The target is a high-potential iron-sulfur protein from Bacteriovoracales.

Target sequence: MDRRKFFMSGALGLASLVGARSVLANECKVGAEPAGKKVAKNKERLDYVVNAADAKSHAKYKAGSTCANCKFYKKAKEEGGYAPCPMLANKYVSNCGWCKSYAAAK

Starting nanobody (VHH), numbered sequentially along the chain: QVKLEESGGGLVQAGGSLRLSCAASGRTDSIFLMGWFRQTPGKERELVAAILWSNGETHYADSVKGRFTISRDNAKSTVYLQMNSLKPEDTAVYYCAADLDDYDGMYWGPGTQVTVSS

Predicted structure:
Amino acid sequence: MDRRKFFMSGALGLASLVGARSVLANECKVGAEPAGKKVAKNKERLDYVVNAADAKSHAKYKAGSTCANCKFYKKAKEEGGYAPCPMLANKYVSNCGWCKSYAAAK
Amino acid sequence: QVKLEESGGGLVQAGGSLRLSCAASGRTDSIFLMGWFRQTPGKERELVAAILWSNGETHYADSVKGRFTISRDNAKSTVYLQMNSLKPEDTAVYYCAADLDDYDGMYWGPGTQVTVSS
């Protein structure tokens, strides 16, 4: 059951954000693609995935690596959770994404 | 507003070397990253190597690591790609690329053909 179920989320009012959010520690919700921009698609180049959850079996993947914390992610131009990445010719990548050229921002 | 011109391509036998050059002109003061991409017919351009302009940090595609070296001359706004131990699979049109801080597109050179014969 969802709980998943799920019961624990119901008492949100409070500690909820943190406690209920612990089950979301590895979840990232991919945003809507920005209109009028070229957007990178799954496995187009550099083994890119729109959601890093799909890269967990990749030999180069390390936990916690997403475009959101990659030095090539142009955060200042982010739109709806997407931003240009020069490693993919400035196609927009999801901040939930990952590719094998990932390099952690300092 | 940035113009890129590549040179140094050509025909070489497998195991040989080539050195590509790319000179940038125009608004070079906002360069964030320069690099090299390559393209074979029917495929999109793929990253080969990139260099961050602020600190000279380099990054390479796995297929070229240990064989290719990117370098730069900041005073001339020029990047170089030294390509050693060339393989037939390296045959492609090589494009210089520049990424500027204030632009979300990419500036491209016209490309230079590299052909590696077996």

All structures and binding outcomes here were computed, and none was checked by experiment.

## Variant 1: M106L

With M106L in CDR3, the binder was predicted to bind far more weakly than the starting design, which served as the first running best. Methionine had rested against the target's P86 and A89, whereas the leucine variant yielded no reliable pose. Both residues are hydrophobic, so this patch may need methionine's flexible, unbranched shape. The change was dropped.

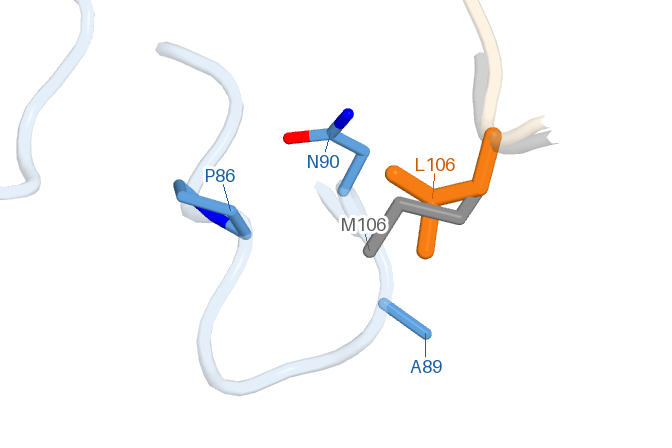
M106L laid onto the earlier pose, with the old side chain gray, the new one orange and the target's P86, A89 and N90 blue. In every panel, a dashed line is a polar contact in that particular model; some don't hold up in repeat predictions, and the text doesn't count them.

## Variant 2: L100E

L100E, also in CDR3, left the prediction essentially level and was not kept. Both residues hydrogen-bonded to the target's K74 through the backbone. A bond of that kind can survive a side-chain swap, which probably explains the tolerance.

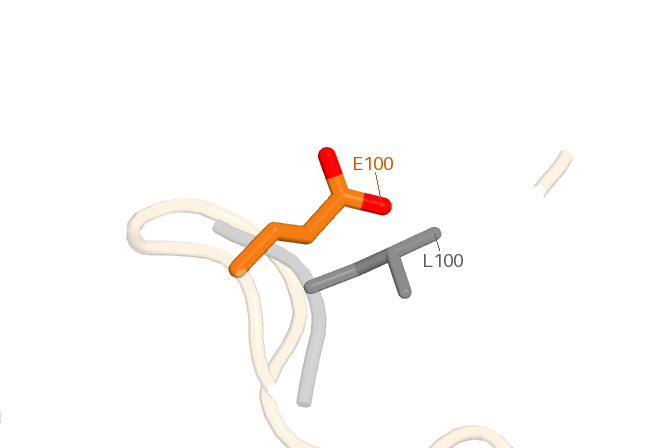
L100E, with no target residue near enough to be drawn.

## Variant 3: L33F and G105D

Combining L33F in CDR1 with G105D in CDR3 gave a variant that was expected to be a weaker binder. Phenylalanine lay against the target's F72 and P86, as leucine had. Position 105 lost its backbone hydrogen bond to the target's N90, and the binder's neighboring D104 lost its bond to the target's Y92. CDR3 may have shifted, but neither change could be blamed individually. Both were discarded.

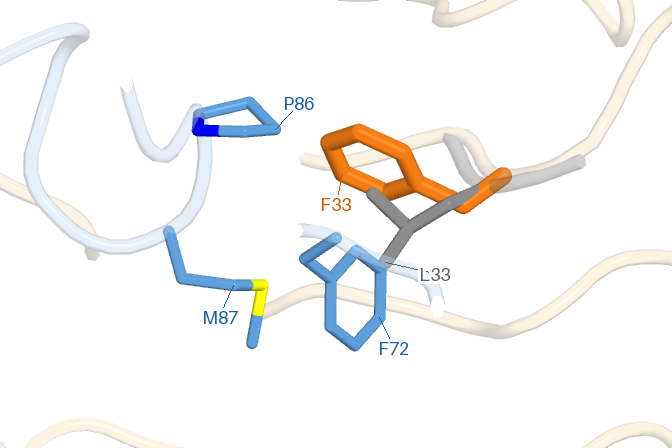
L33F beside the target's F72, P86 and M87, with the old binder laid onto the new pose.

## Variant 4: D99L

The CDR3 change D99L came out far behind in the prediction and was dropped. Aspartate had formed a salt bridge with the target's K74, hydrogen-bonded to its N90 and touched its P86. Leucine is similar in size but can make neither polar interaction, a likely reason that no dependable pose emerged.

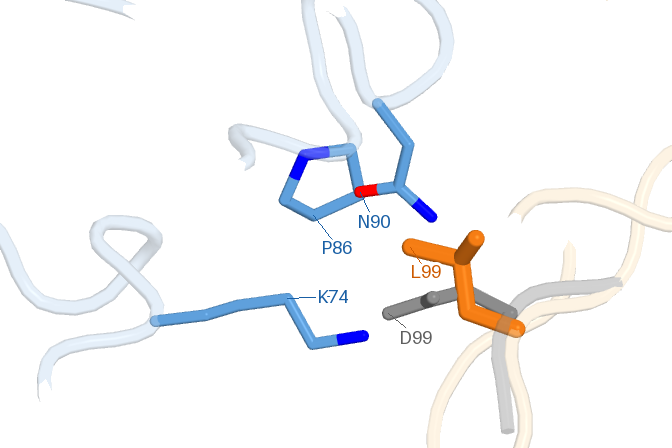
D99L laid onto the earlier pose, near the target's K74, P86 and N90.

## Variant 5: E57D

After E57D in CDR2, the binder was predicted to bind more weakly, so the starting design remained the running best. Aspartate preserved the salt bridge to the target's K71 but, being one carbon shorter, no longer lay along that lysine. Farther away, the binder's E44 and E46 lost polar links to the target's R45, and its D104 lost the bond to the target's Y92. Keeping the charge was apparently not enough here.

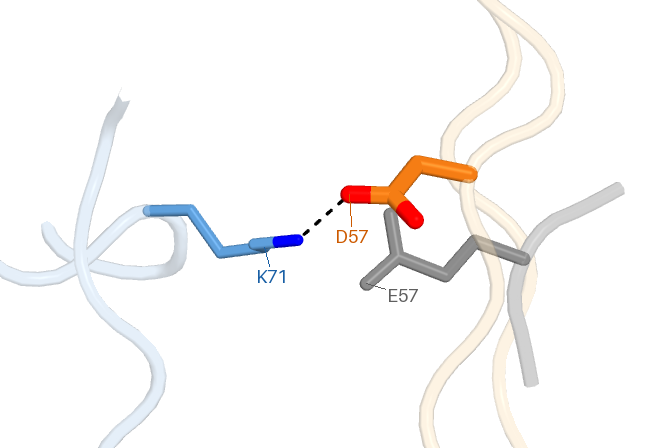
E57D next to the target's K71.

## Variant 6: E57D and D104T

Pairing E57D with the CDR3 change D104T made no appreciable difference to predicted binding, and neither was kept. D57 again bridged to the target's K71, while threonine gave up D104's salt bridge to the target's K37 and hydrogen bond to its Y92. New nonpolar contacts may have compensated: the binder's F32 reached the target's K74 and P86, and the binder's F37 reached the target's M87.

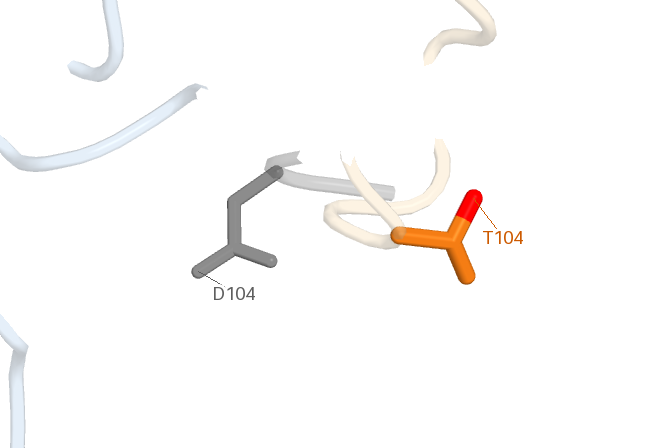
D104T, with the old binder laid onto the new pose and no target residue close enough to show.

## Variant 7: D99P and Y103Q

The variant carrying D99P and Y103Q, both in CDR3, was expected to be a much weaker binder and was set aside. It could not be placed convincingly on the target. Proline removed the carboxylate that had engaged the target's K74 and N90, and it also restricts the backbone. That loss echoed D99L, although replacing Y103, whose backbone had bonded to the same lysine, may have contributed.

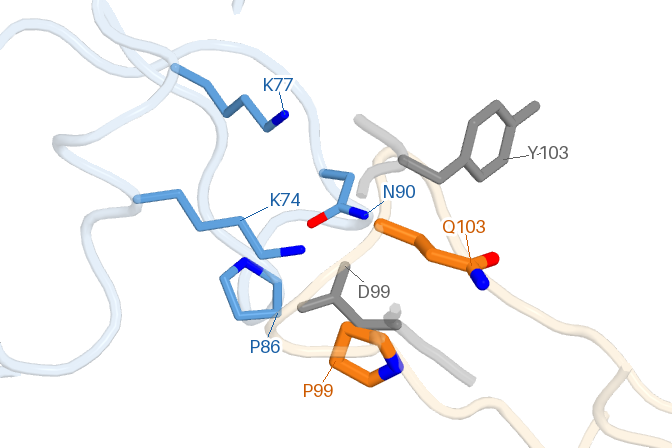
D99P and Y103Q, with the target's K74, K77, P86 and N90.

## Variant 8: L33F and E57Y

Together, L33F and E57Y came out ahead in the prediction, and this variant became the running best. F33 touched the target's M87 as well as F72 and P86. Y57 gave up the salt bridge but stayed against the target's K71 and extended to its F72 and A103. The binder's F32 also settled against the target's F72, K74 and P86.

Aromatic rings offer broad faces to another ring, to proline and to the carbon chain of lysine. That added packing plausibly outweighed the lost charge pair, though the credit could not be divided between the changes.

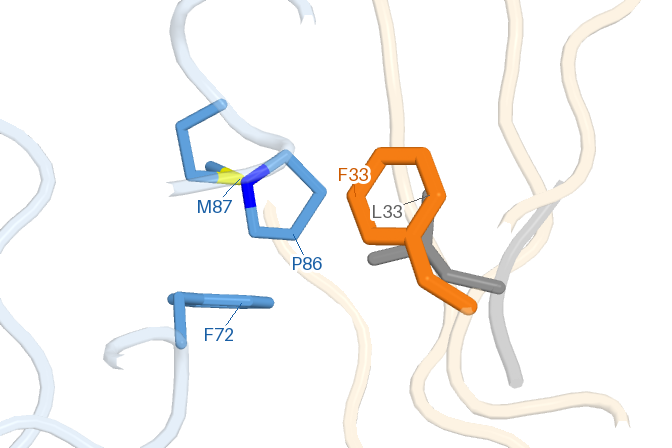
L33F with the target's F72, P86 and M87.

## Variant 9: G105D

Added to the new running best, G105D was predicted to bind about equally well and was not retained. This time aspartate preserved the backbone hydrogen bond to the target's N90. Glycine was therefore not essential to that bond.

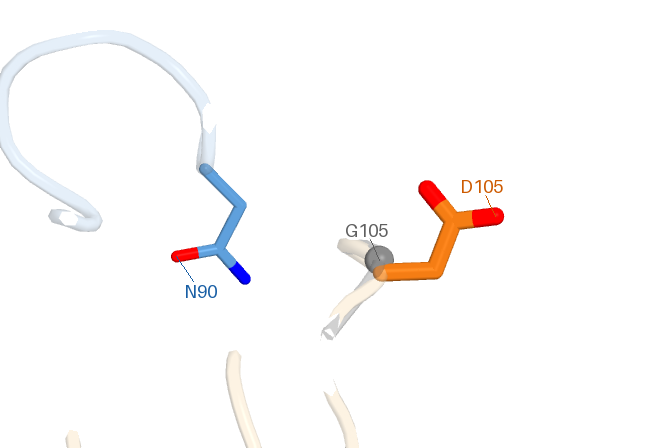
G105D beside the target's N90.

## Variant 10: Y103Q

Y103Q alone was predicted to bind much more weakly and was discarded. The backbone bond to the target's K74 survived, but the binder's D104 drew away from the target's Y92, and its G105 lost the bond to the target's N90. The tyrosine may have helped to shape CDR3 in this design.

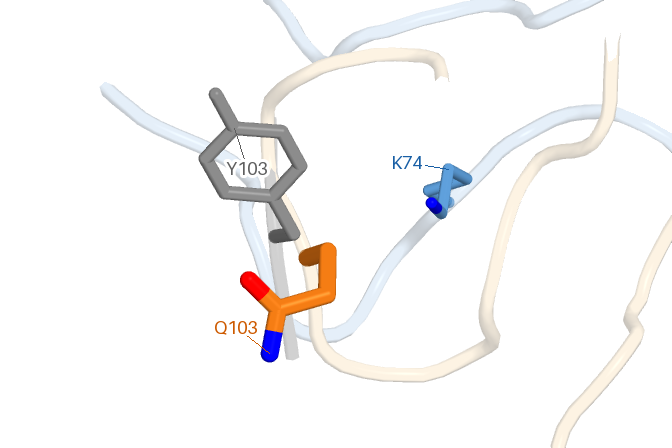
Y103Q near the target's K74.

## Variant 11: Y57L

Y57L fell far behind the running best in the prediction, so tyrosine stayed. Its ring had spanned the target's K71, F72 and A103, whereas leucine only grazed the target's K106. The binder also lost packing at F37, D99 and D104. Hydrophobicity alone seemed insufficient, presumably because leucine lacks tyrosine's reach and flat face.

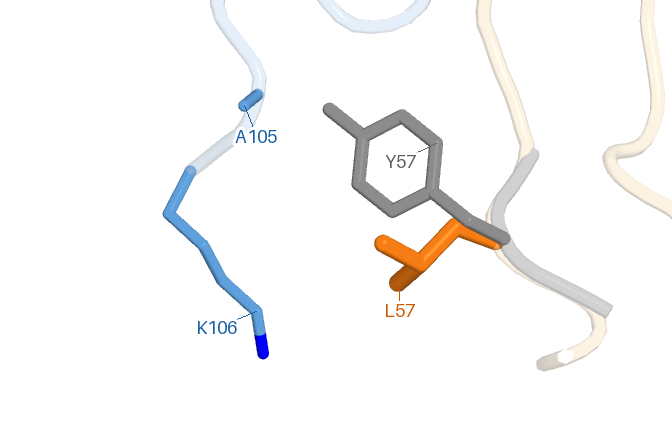
Y57L near the target's A105 and K106, with the old binder laid onto the new pose.

## Variant 12: D101E and G105R

With D101E and G105R in CDR3, the nanobody was expected to be a stronger binder, and both changes entered the running best. The contacts did not explain the gain. E101 merely brushed the target's K74 and K77, as aspartate had, and R105 traded the backbone bond to the target's N90 for a marginal touch.

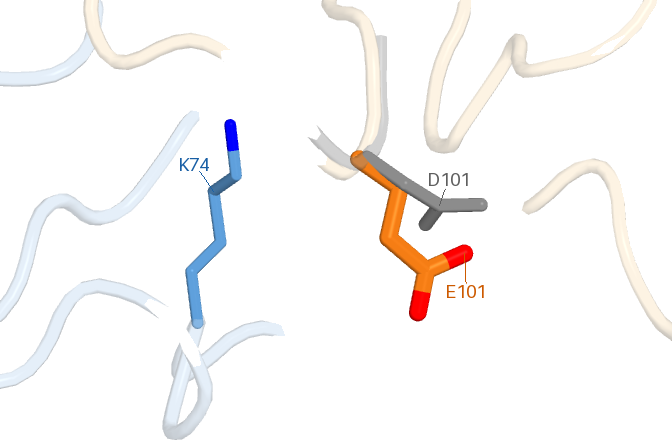
D101E with the target's K74.

## Variant 13: L52K and L100D

L52K in CDR2, together with L100D, came out far behind in the prediction, and both were dropped. No credible pose was found. L52 had nestled against the target's K71 and F72, so lysine would bring a positive charge to a nonpolar contact beside another positive charge. This was a plausible cause, but L100D, at a position whose backbone had bonded to the target's K74, was never tested alone.

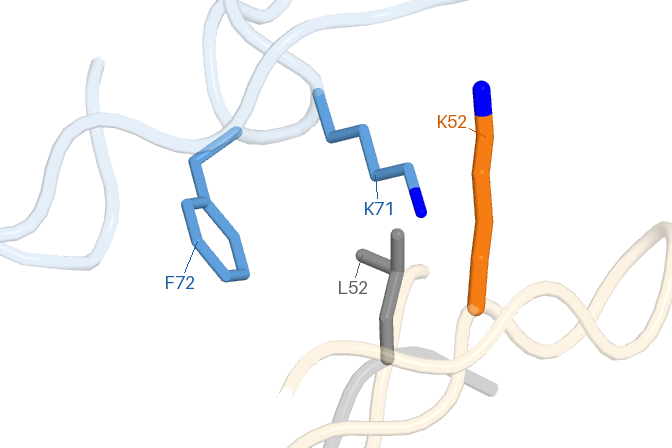
L52K with the target's K71 and F72.

## Variant 14: M106H

The M106H variant was predicted to bind more weakly and was not kept. Histidine still met the target's P86 and A89 but lost the contact with N90 that methionine made in the running best. The binder's F37 also parted from the target's A89. As with leucine, a less flexible side chain seemed to fit this patch less well.

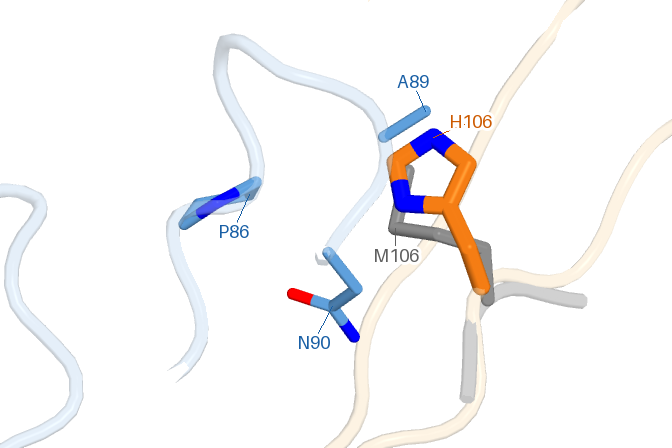
M106H among the target's P86, A89 and N90.

## Variant 15: L52W and Y57F

The CDR2 pair L52W and Y57F was expected to make a weaker binder, leaving the running best in place. Tryptophan retained contact with the target's K71 and F72 and added a hydrogen bond to the K71 backbone. F57, however, left the target's F72 and A103 and lay against its K71 and K106. Either the bulkier tryptophan or the missing tyrosine hydroxyl could have moved the ring.

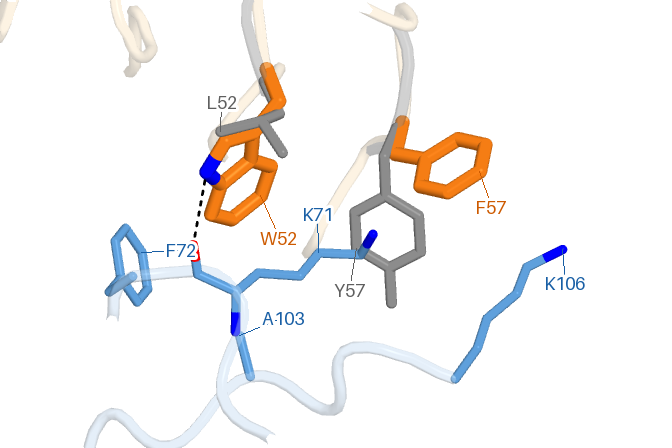
L52W and Y57F with the target's K71, F72, A103 and K106, the old binder laid onto the new pose.

## Variant 16: L100E

Tried on the current running best, L100E was predicted to bind more tightly and was carried forward. Its own contact remained the backbone bond to the target's K74. Elsewhere, the binder's H59 met the target's F72 and its D104 gained a backbone bond to the target's N90, while F33 and D99 of the binder lost some packing. Negative charge might suit this lysine-rich surface, but no salt bridge appeared at E100. Since the same change had been neutral earlier, its benefit probably depended on the surrounding sequence.

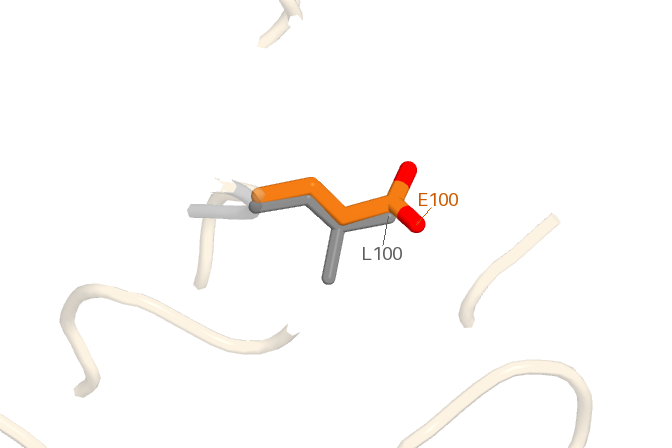
L100E, without any target residue in drawing range.

## Variant 17: E101D and R105D

E101D with R105D came out well behind in the prediction, a large loss, and neither was kept. D101 stayed at the fringe of the interface, and D105 restored the backbone bond to the target's N90. Meanwhile the binder's D104 left the target's P84 and Y92 for a salt bridge with its K77. Aspartate at 105 had been tolerated in variant 9, but positions 99 to 102, 104 and 105 were now all acidic, and their mutual repulsion may have rearranged the loop.

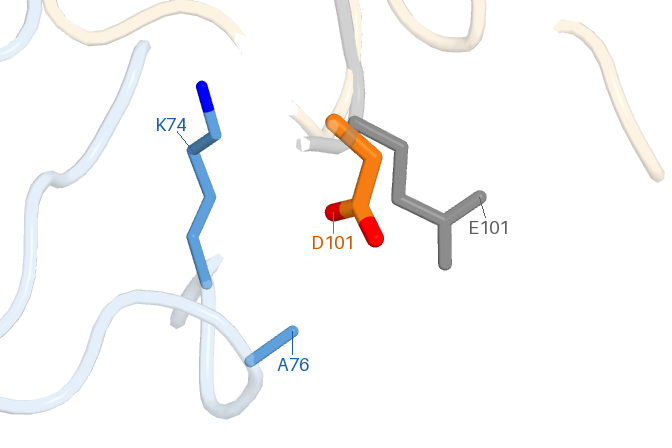
E101D near the target's K74 and A76.

## Variant 18: W53I

With W53I in CDR2, the binder was predicted to bind about as tightly as before, and the change was not adopted. Neither tryptophan nor isoleucine made a lasting contact with the target, consistent with a position outside the interface.

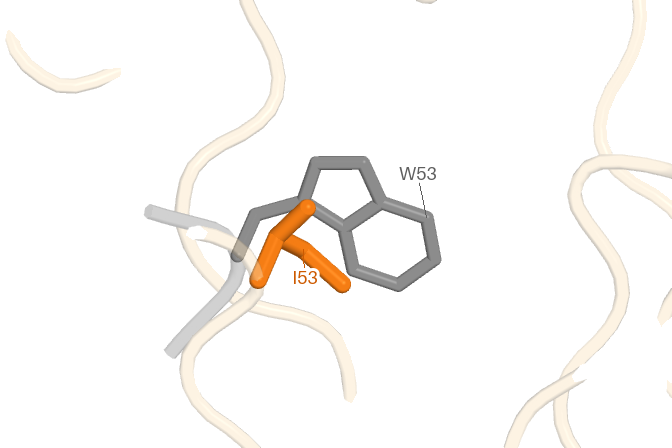
W53I, with no target residue close enough to appear.

## Variant 19: E101D and Y103Q

The combination of E101D and Y103Q came out level in the prediction and was not kept. D101 skimmed the target's K74 and K77, and Q103 maintained the backbone bond to that same K74. Unlike in variant 10, no neighboring contacts were lost, suggesting that the need for tyrosine depended on the rest of the loop. The result also hinted that R105D had been the more damaging change in variant 17.

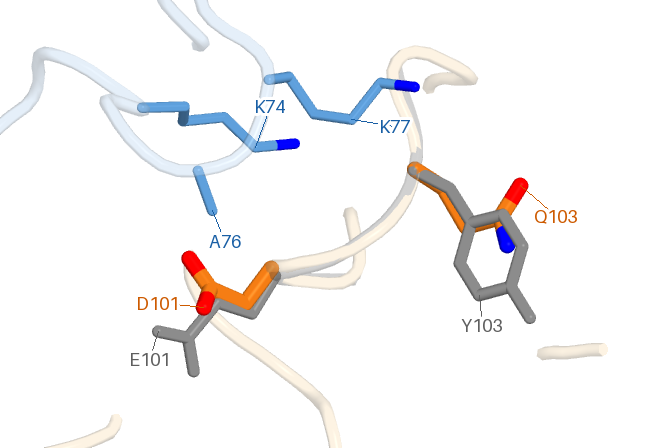
E101D and Y103Q with the target's K74, A76 and K77.

## The final design

The overall best was variant 16, carrying L33F, E57Y, L100E, D101E and G105R. It had a confidently modelled interface and was predicted to bind far more tightly than the starting nanobody.

Final sequence: QVKLEESGGGLVQAGGSLRLSCAASGRTDSIFFMGWFRQTPGKERELVAAILWSNGYTHYADSVKGRFTISRDNAKSTVYLQMNSLKPEDTAVYYCAADEEDYDRMYWGPGTQVTVSS

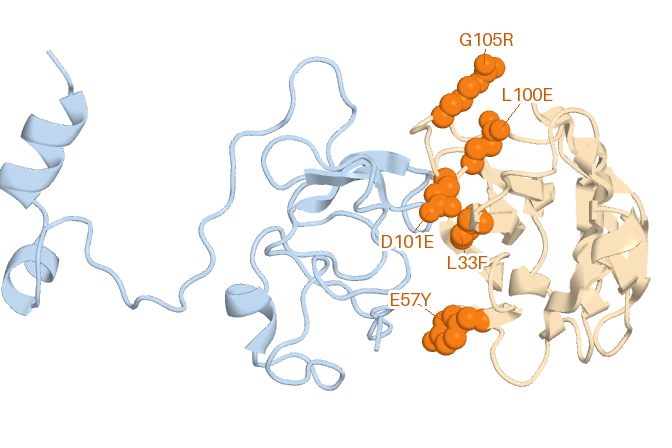
The whole final complex, with the target pale blue, the binder pale orange and side chains that differ from the start as orange spheres.

## What this target wants

The predictions favored broad aromatic and nonpolar cover over the target's K71, F72, P86 and M87, supplied by the binder's F32, F33, L52, Y57 and H59. Tyrosine was the preferred residue at 57, and leucine at 52 fared better than the paired changes that introduced lysine or tryptophan.

In CDR3, they favored aspartate at 99, facing the target's K74 and N90, and flexible methionine at 106, against the target's P86 and A89. The binder's D104 engaged the target's K37 and Y92, though it was replaceable in one pairing. Positions 100 and 103 held the target's K74 through their backbones, with glutamate favored at 100 in the later loop and tyrosine the safer choice at 103. E101 and R105 were favored together despite little direct contact. In the framework, the binder's E44, E46 and D62 paired with the target's K91, R45 and K60, respectively, but were never varied.

The predictions argued against removing the carboxylate at 99, putting leucine or histidine at 106, placing a smaller side chain at 57, or crowding CDR3 with further acids, even against such a lysine-rich target.